Client: How does a small binder hold a site where greasy side chains lie among lysines and arginines? My target is a Planctomycetota protein containing a prokaryotic-type class I peptide chain release factor domain.

Target: MHPAALAVADLLEQVEERHARRSGPGGQHRNKTQTAVILRHRPTGINAEAAERRSQAENRQVAVRRLRMRLAIEHRTPGAAPAASPRWMARVRAGHLVVAVGHEDYPALIAEALDALHANGFDMRGTAAGLGVTATQLLKLFKKDSTAWTALGSLRADRGLPPLM

Starting minibinder: MSEKIEKFIASMYKLLDLEDDELEEWLKKNGITEEEYDAIMIAIEDQDEFEIDRLMKKIGIKAEELEENQ

Consultant: It has to cover nonpolar surface while leaving polar groups with partners or water. The target offers Leu139, Trp149 and Met165 for packing, alongside positively charged Arg125, Lys140, Lys143 and Arg156. Residues numbered above 70 are the target's; the rest are the binder's. Every structure and outcome here is computed, with nothing measured.

Client: Take Leu16→Phe + Glu34→Asp. Leu16, in the first helix, lies against the target's Leu139, Lys140 and Lys143, with a backbone hydrogen bond to Lys140. Glu34, in the third helix, grazes His96.

Consultant: Predicted affinity falls sharply, and no reliable binding arrangement emerges. The ring may crowd the site, but the two substitutions cannot be separated.

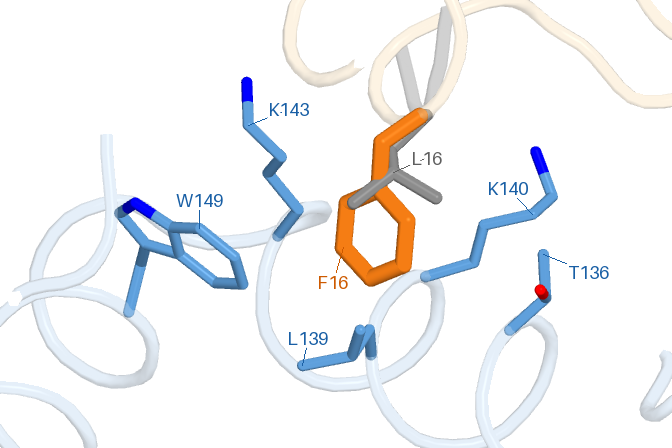
Leu16→Phe overlaid on the parent's pose near Leu139, Lys140 and Lys143, with the old side chain gray, the new one orange and target residues blue. In every panel, a dashed line is a polar contact in that particular model; only those that persist from model to model count as bonds in the text.

Client: What about Leu18→Trp? This loop residue hydrogen-bonds to the target's Lys140 through its backbone.

Consultant: The mutant is inferior by the score. The bond survives and the indole gains no target contact, so the contacts leave the decline unexplained.

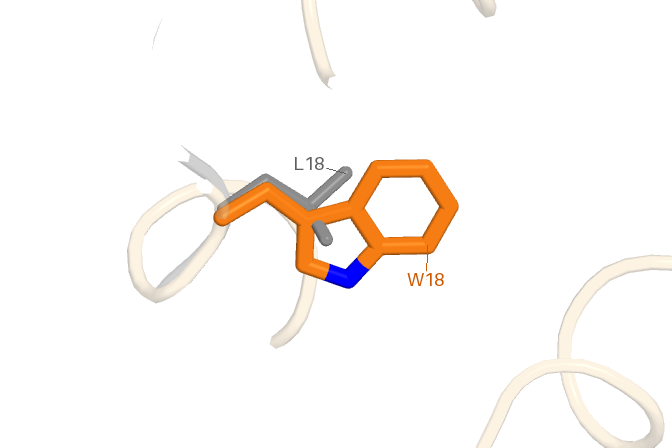
Leu18→Trp, with no target residue near enough to draw.

Client: And Leu18→Phe + Met41→Leu? Leu18 has that backbone bond, while Met41, in the third helix, rests on the target's Leu139.

Consultant: Predicted affinity rises, making this the parent. Phe18 keeps the bond, and Leu41 touches Thr136 as well as Leu139. Elsewhere, Leu16 reaches Trp149 and Asp20 hydrogen-bonds to Gln137. Branched leucine may fit more snugly than flexible methionine, though neither substitution can be credited alone.

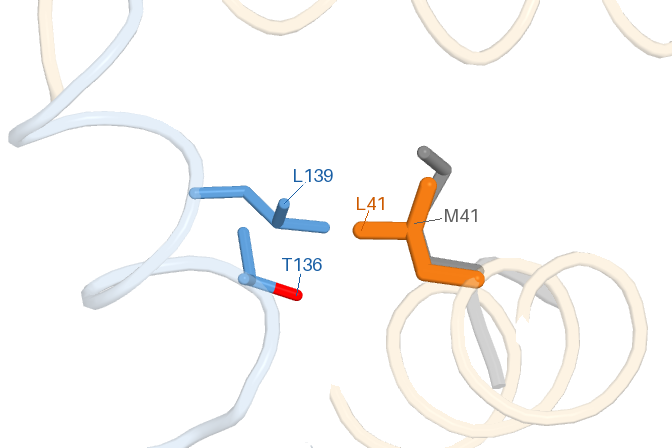
Met41→Leu beside the target's Thr136 and Leu139.

Client: Leu23, in the second helix, only brushes the target's Thr136 and Lys140. How does Leu23→Asn fare?

Consultant: It is far inferior by the score. Asn23 stays faintly in touch with Lys140, but Leu16 loses its backbone bond to that lysine. Leucine may support the binder's own packing in a way a small polar residue cannot.

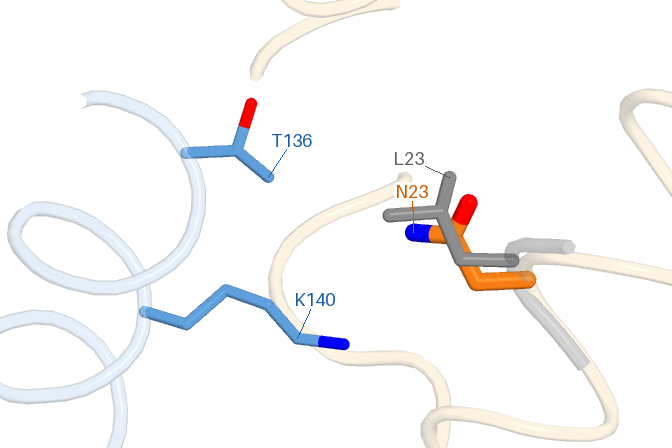
Leu23→Asn near the target's Thr136 and Lys140.

Client: Then Leu23→Phe, at the same lightly touching position?

Consultant: Predicted affinity drops steeply. Phe23 presses against Thr136, but the Leu16 bond to Lys140 and the Asp20 bond to Gln137 both disappear. Leucine's shape, beyond its greasiness, probably keeps neighboring residues aligned.

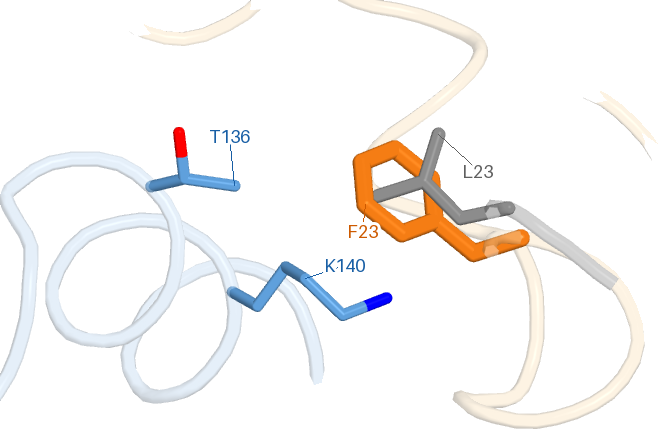
Leu23→Phe with the target's Thr136 and Lys140.

Client: Consider Leu16→Arg. The parent's leucine nestles among the target's Leu139, Lys140, Lys143 and Trp149.

Consultant: This one is much inferior by the score, with no dependable pose. Arginine would bring a positive charge into a nonpolar contact flanked by lysines, which is probably costly.

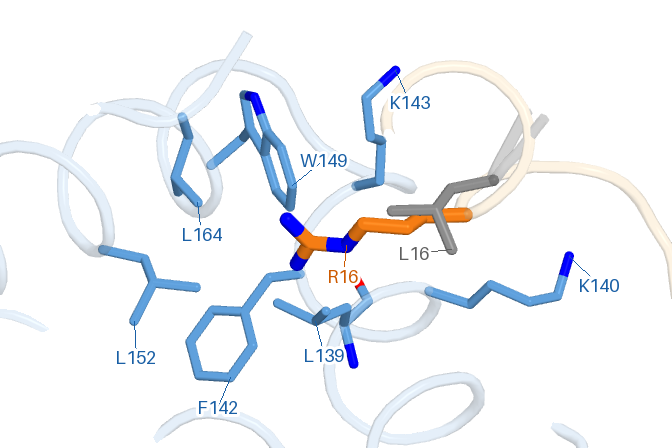
Leu16→Arg superimposed on the parent's pose near Leu139, Lys140, Lys143 and Trp149.

Client: What does Leu41→Glu do, where leucine covers the target's Thr136 and Leu139?

Consultant: Predicted affinity falls a long way, and the binder's placement becomes uncertain. Burying a carboxylate against Leu139 would likely strip away its water without supplying a countercharge.

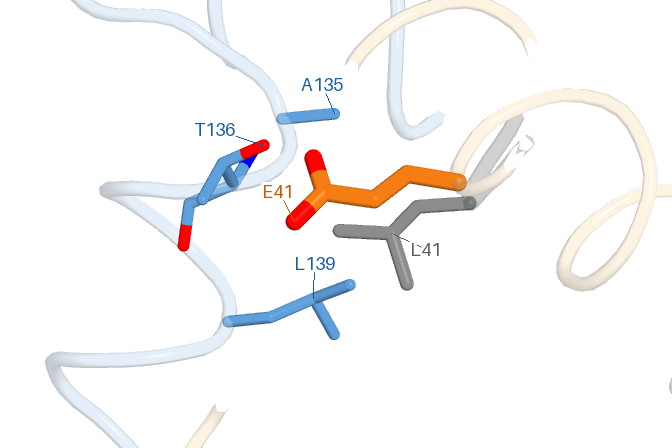
Leu41→Glu overlaid on the parent's pose beside Ala135, Thr136 and Leu139.

Client: And Gln47→Gly? That loop glutamine leans on the target's Pro162.

Consultant: The mutant is superior by the score and becomes the parent. Glycine hardly reaches Pro162, but Glu45 gains contact with Leu139 and a backbone hydrogen bond to Arg156. A more flexible loop may let the end of the third helix settle against the target.

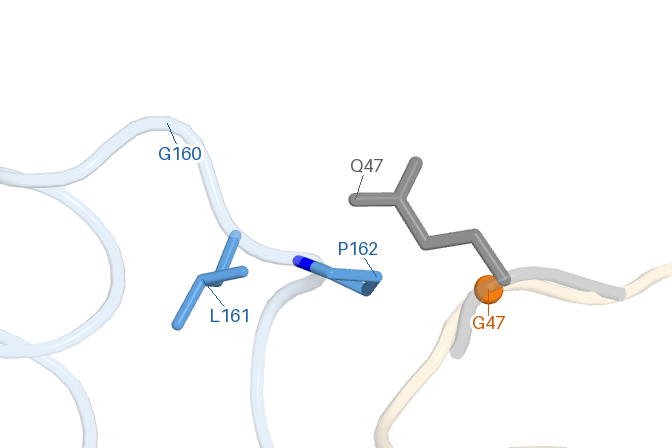
Gln47→Gly near the target's Gly160, Leu161 and Pro162.

Client: Ile42, in the third helix, sits against the target's Arg125 and Ala135. What happens with Ile42→Tyr?

Consultant: Predicted affinity falls heavily. Tyr42 keeps both neighbors, adds Met124 and hydrogen-bonds to Ala135's backbone, while Leu16 and Asp38 also gain contacts. However, Glu45 loses its Leu139 contact and backbone bond to Arg156. The ring may displace the helix at a cost that extra contacts cannot repay.

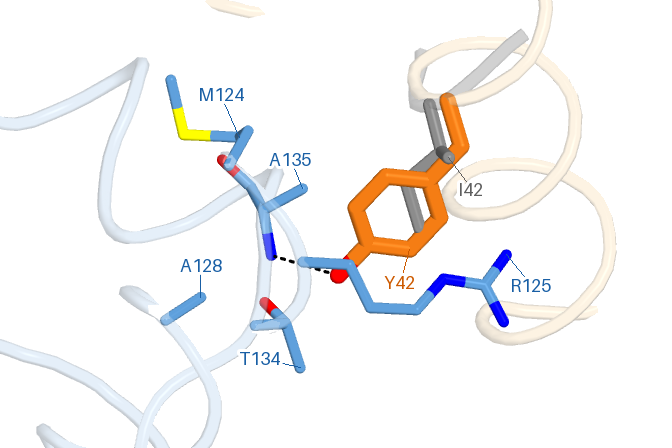
Ile42→Tyr among the target's Met124, Arg125 and Ala135.

Client: How about Leu16→Trp, replacing the leucine that meets the target's Leu139, Trp149 and flanking lysines?

Consultant: By the score it is far inferior, and the model finds no convincing complex. The indole is nonpolar enough but probably too bulky.

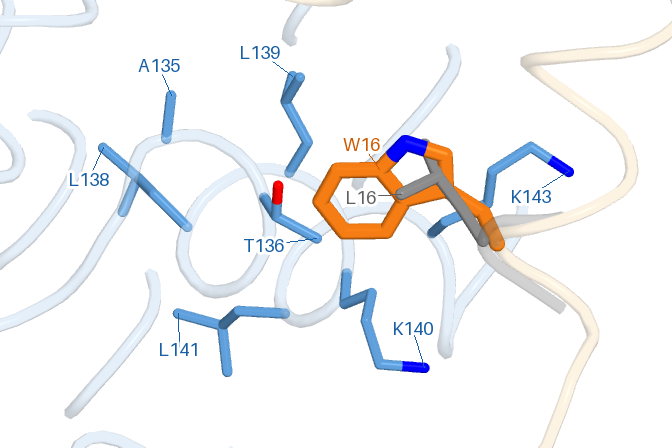
Leu16→Trp laid over the parent's pose near Leu139, Lys140 and Lys143.

Client: And Leu16→Val, among those same neighbors?

Consultant: Predicted affinity plunges, again without a trustworthy pose. Valine is shorter and less comfortable in a helix. With larger and charged replacements also faring poorly, this position seems to need leucine's particular shape.

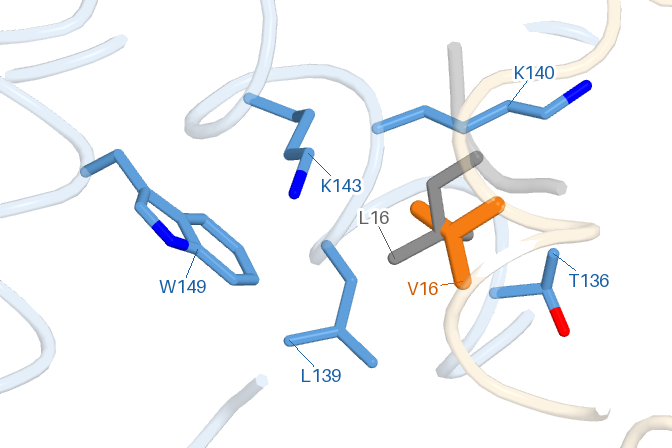
Leu16→Val with the target's Leu139, Lys140, Lys143 and Trp149.

Client: Take Leu23→Glu + Asp38→Val. Leu23 skims the target's Thr136 and Lys140. Asp38, in the third helix, hydrogen-bonds to Thr136's side chain and the backbone of Ala135 and Thr136.

Consultant: The pair is greatly inferior by the score and cannot be placed reliably. Valine's side chain cannot make those bonds, and glutamate may disturb packing around position 23. Either could be responsible.

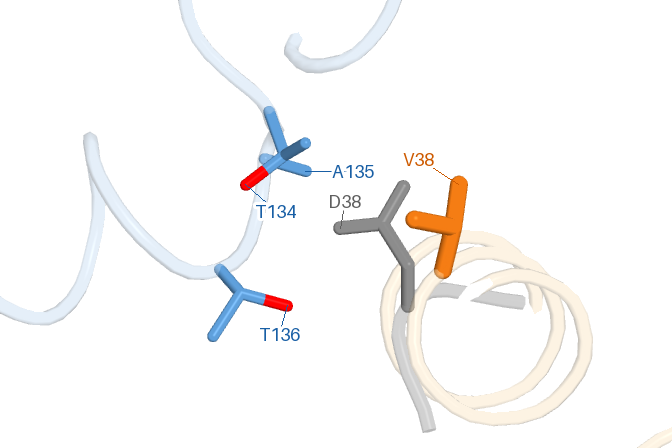
Asp38→Val superimposed on the parent's pose by Thr134, Ala135 and Thr136.

Client: What of Ile42→Glu + Glu45→Lys? Ile42 meets the target's Arg125 and Ala135. Glu45 touches Met124 and Leu139, and holds Arg156 by a salt bridge and a backbone bond.

Consultant: There is a large fall in predicted affinity, with no settled pose. Lys45 could repel Arg156, and Glu42 gives up a nonpolar contact, but their shares are unknown.

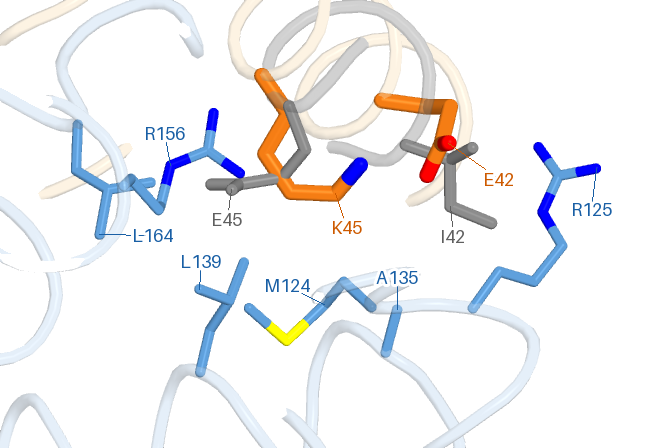
Ile42→Glu + Glu45→Lys near the target's Met124, Arg125, Ala135 and Arg156.

Client: And Ile42→Lys alone, where isoleucine contacts the target's Arg125 and Ala135?

Consultant: It comes out far inferior by the score. Lys42 retains only Arg125. Asp38 and Glu45 form salt bridges with that arginine, but Asp38 abandons its bonds to Ala135 and Thr136. Compact isoleucine may help keep that network in register.

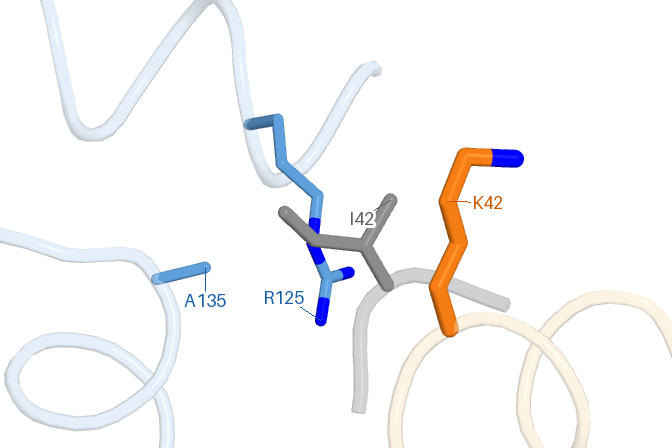
Ile42→Lys beside the target's Arg125 and Ala135.

Client: Glu19, in the loop after the first helix, scarcely meets the target's Lys140. What about Glu19→Tyr?

Consultant: Predicted affinity falls markedly, and the pose is unresolved. So faint a contact hardly explains it; lost charge attraction or an altered loop might contribute.

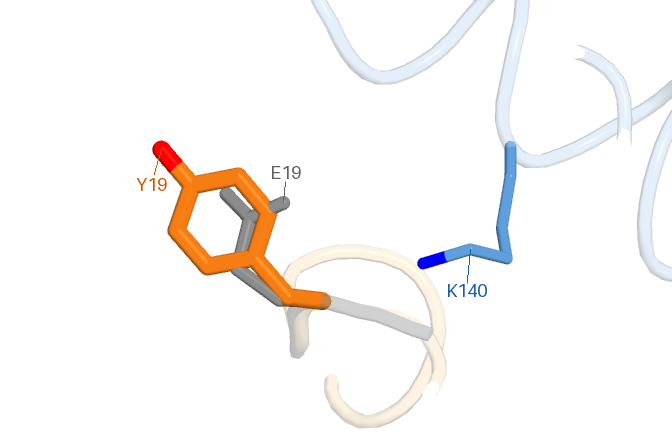
Glu19→Tyr overlaid on the parent's pose near Lys140.

Client: How does Glu45→Gln fare? The glutamate lies on the target's Met124 and Leu139, with its salt bridge and backbone bond to Arg156.

Consultant: It is superior by the score and takes over as parent. Gln45 trades the salt bridge for a hydrogen bond and packing against Arg156, keeping the other contacts, while Asp38 now touches Thr134. A neutral amide is probably easier to bury beside methionine and leucine.

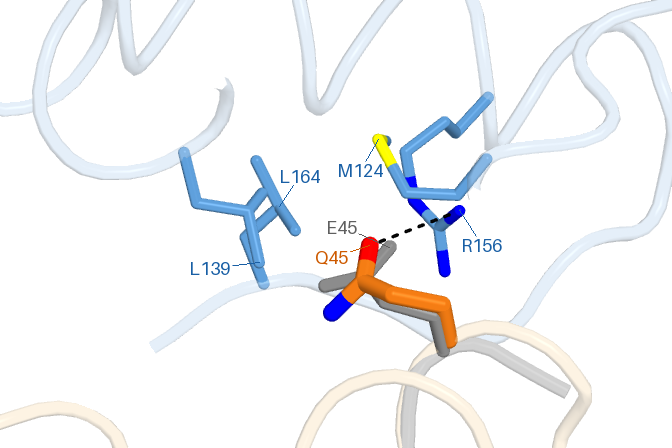
Glu45→Gln among the target's Met124, Leu139 and Arg156.

Client: And Asp38→Tyr? The aspartate touches the target's Thr134 and hydrogen-bonds to Ala135 and Thr136.

Consultant: Predicted affinity falls severely, leaving no credible pose. A small carboxylate suits the exposed backbone NH groups at the start of a target helix, and a bulky phenol probably cannot reproduce that geometry.

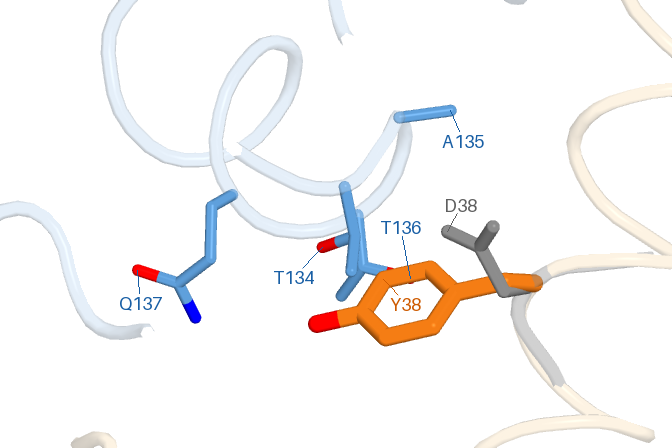
Asp38→Tyr laid over the parent's pose beside Thr134, Ala135 and Thr136.

Client: Which design is best overall?

Consultant: The one carrying Leu18→Phe + Met41→Leu + Gln47→Gly + Glu45→Gln. It is far superior to the start by the score, with a confidently predicted interface.

Final sequence: MSEKIEKFIASMYKLLDFEDDELEEWLKKNGITEEEYDAILIAIQDGDEFEIDRLMKKIGIKAEELEENQ

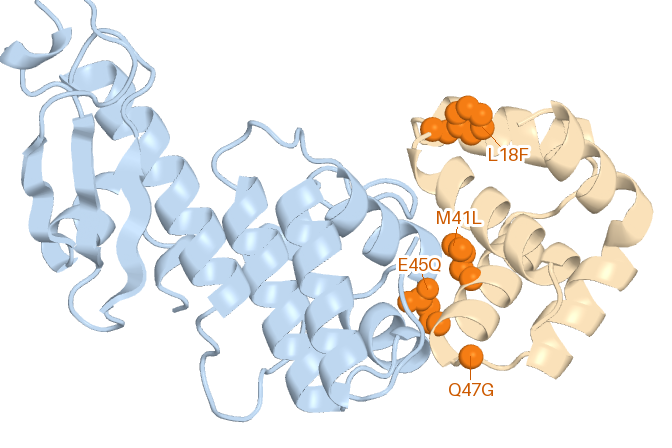
The final complex, with the target pale blue, the binder pale orange and changed side chains as orange spheres.

Client: So what does this target want from a binder?

Consultant: The predictions favor leucines at binder positions 16 and 41 against the target's Leu139, compact Ile42 by Ala135, and Asp38 bonding to Ala135 and Thr136. They prefer neutral Gln45 beside Arg156, glycine at 47, and keeping Leu23 and Glu19 despite their faint contacts.

The modelled interface also uses Asp17 and Asp20 to pair with the target's Lys143 and Lys140, and Ile9 and Tyr13 to cover Met165, though these positions are never varied.

The predictions argue against resizing Leu16, placing charge at 16, 41 or 42, and putting bulky rings at 23, 38 or 42. They also disfavor gaining contacts at the expense of the hydrogen bonds to the target's Lys140, Thr136 and Arg156.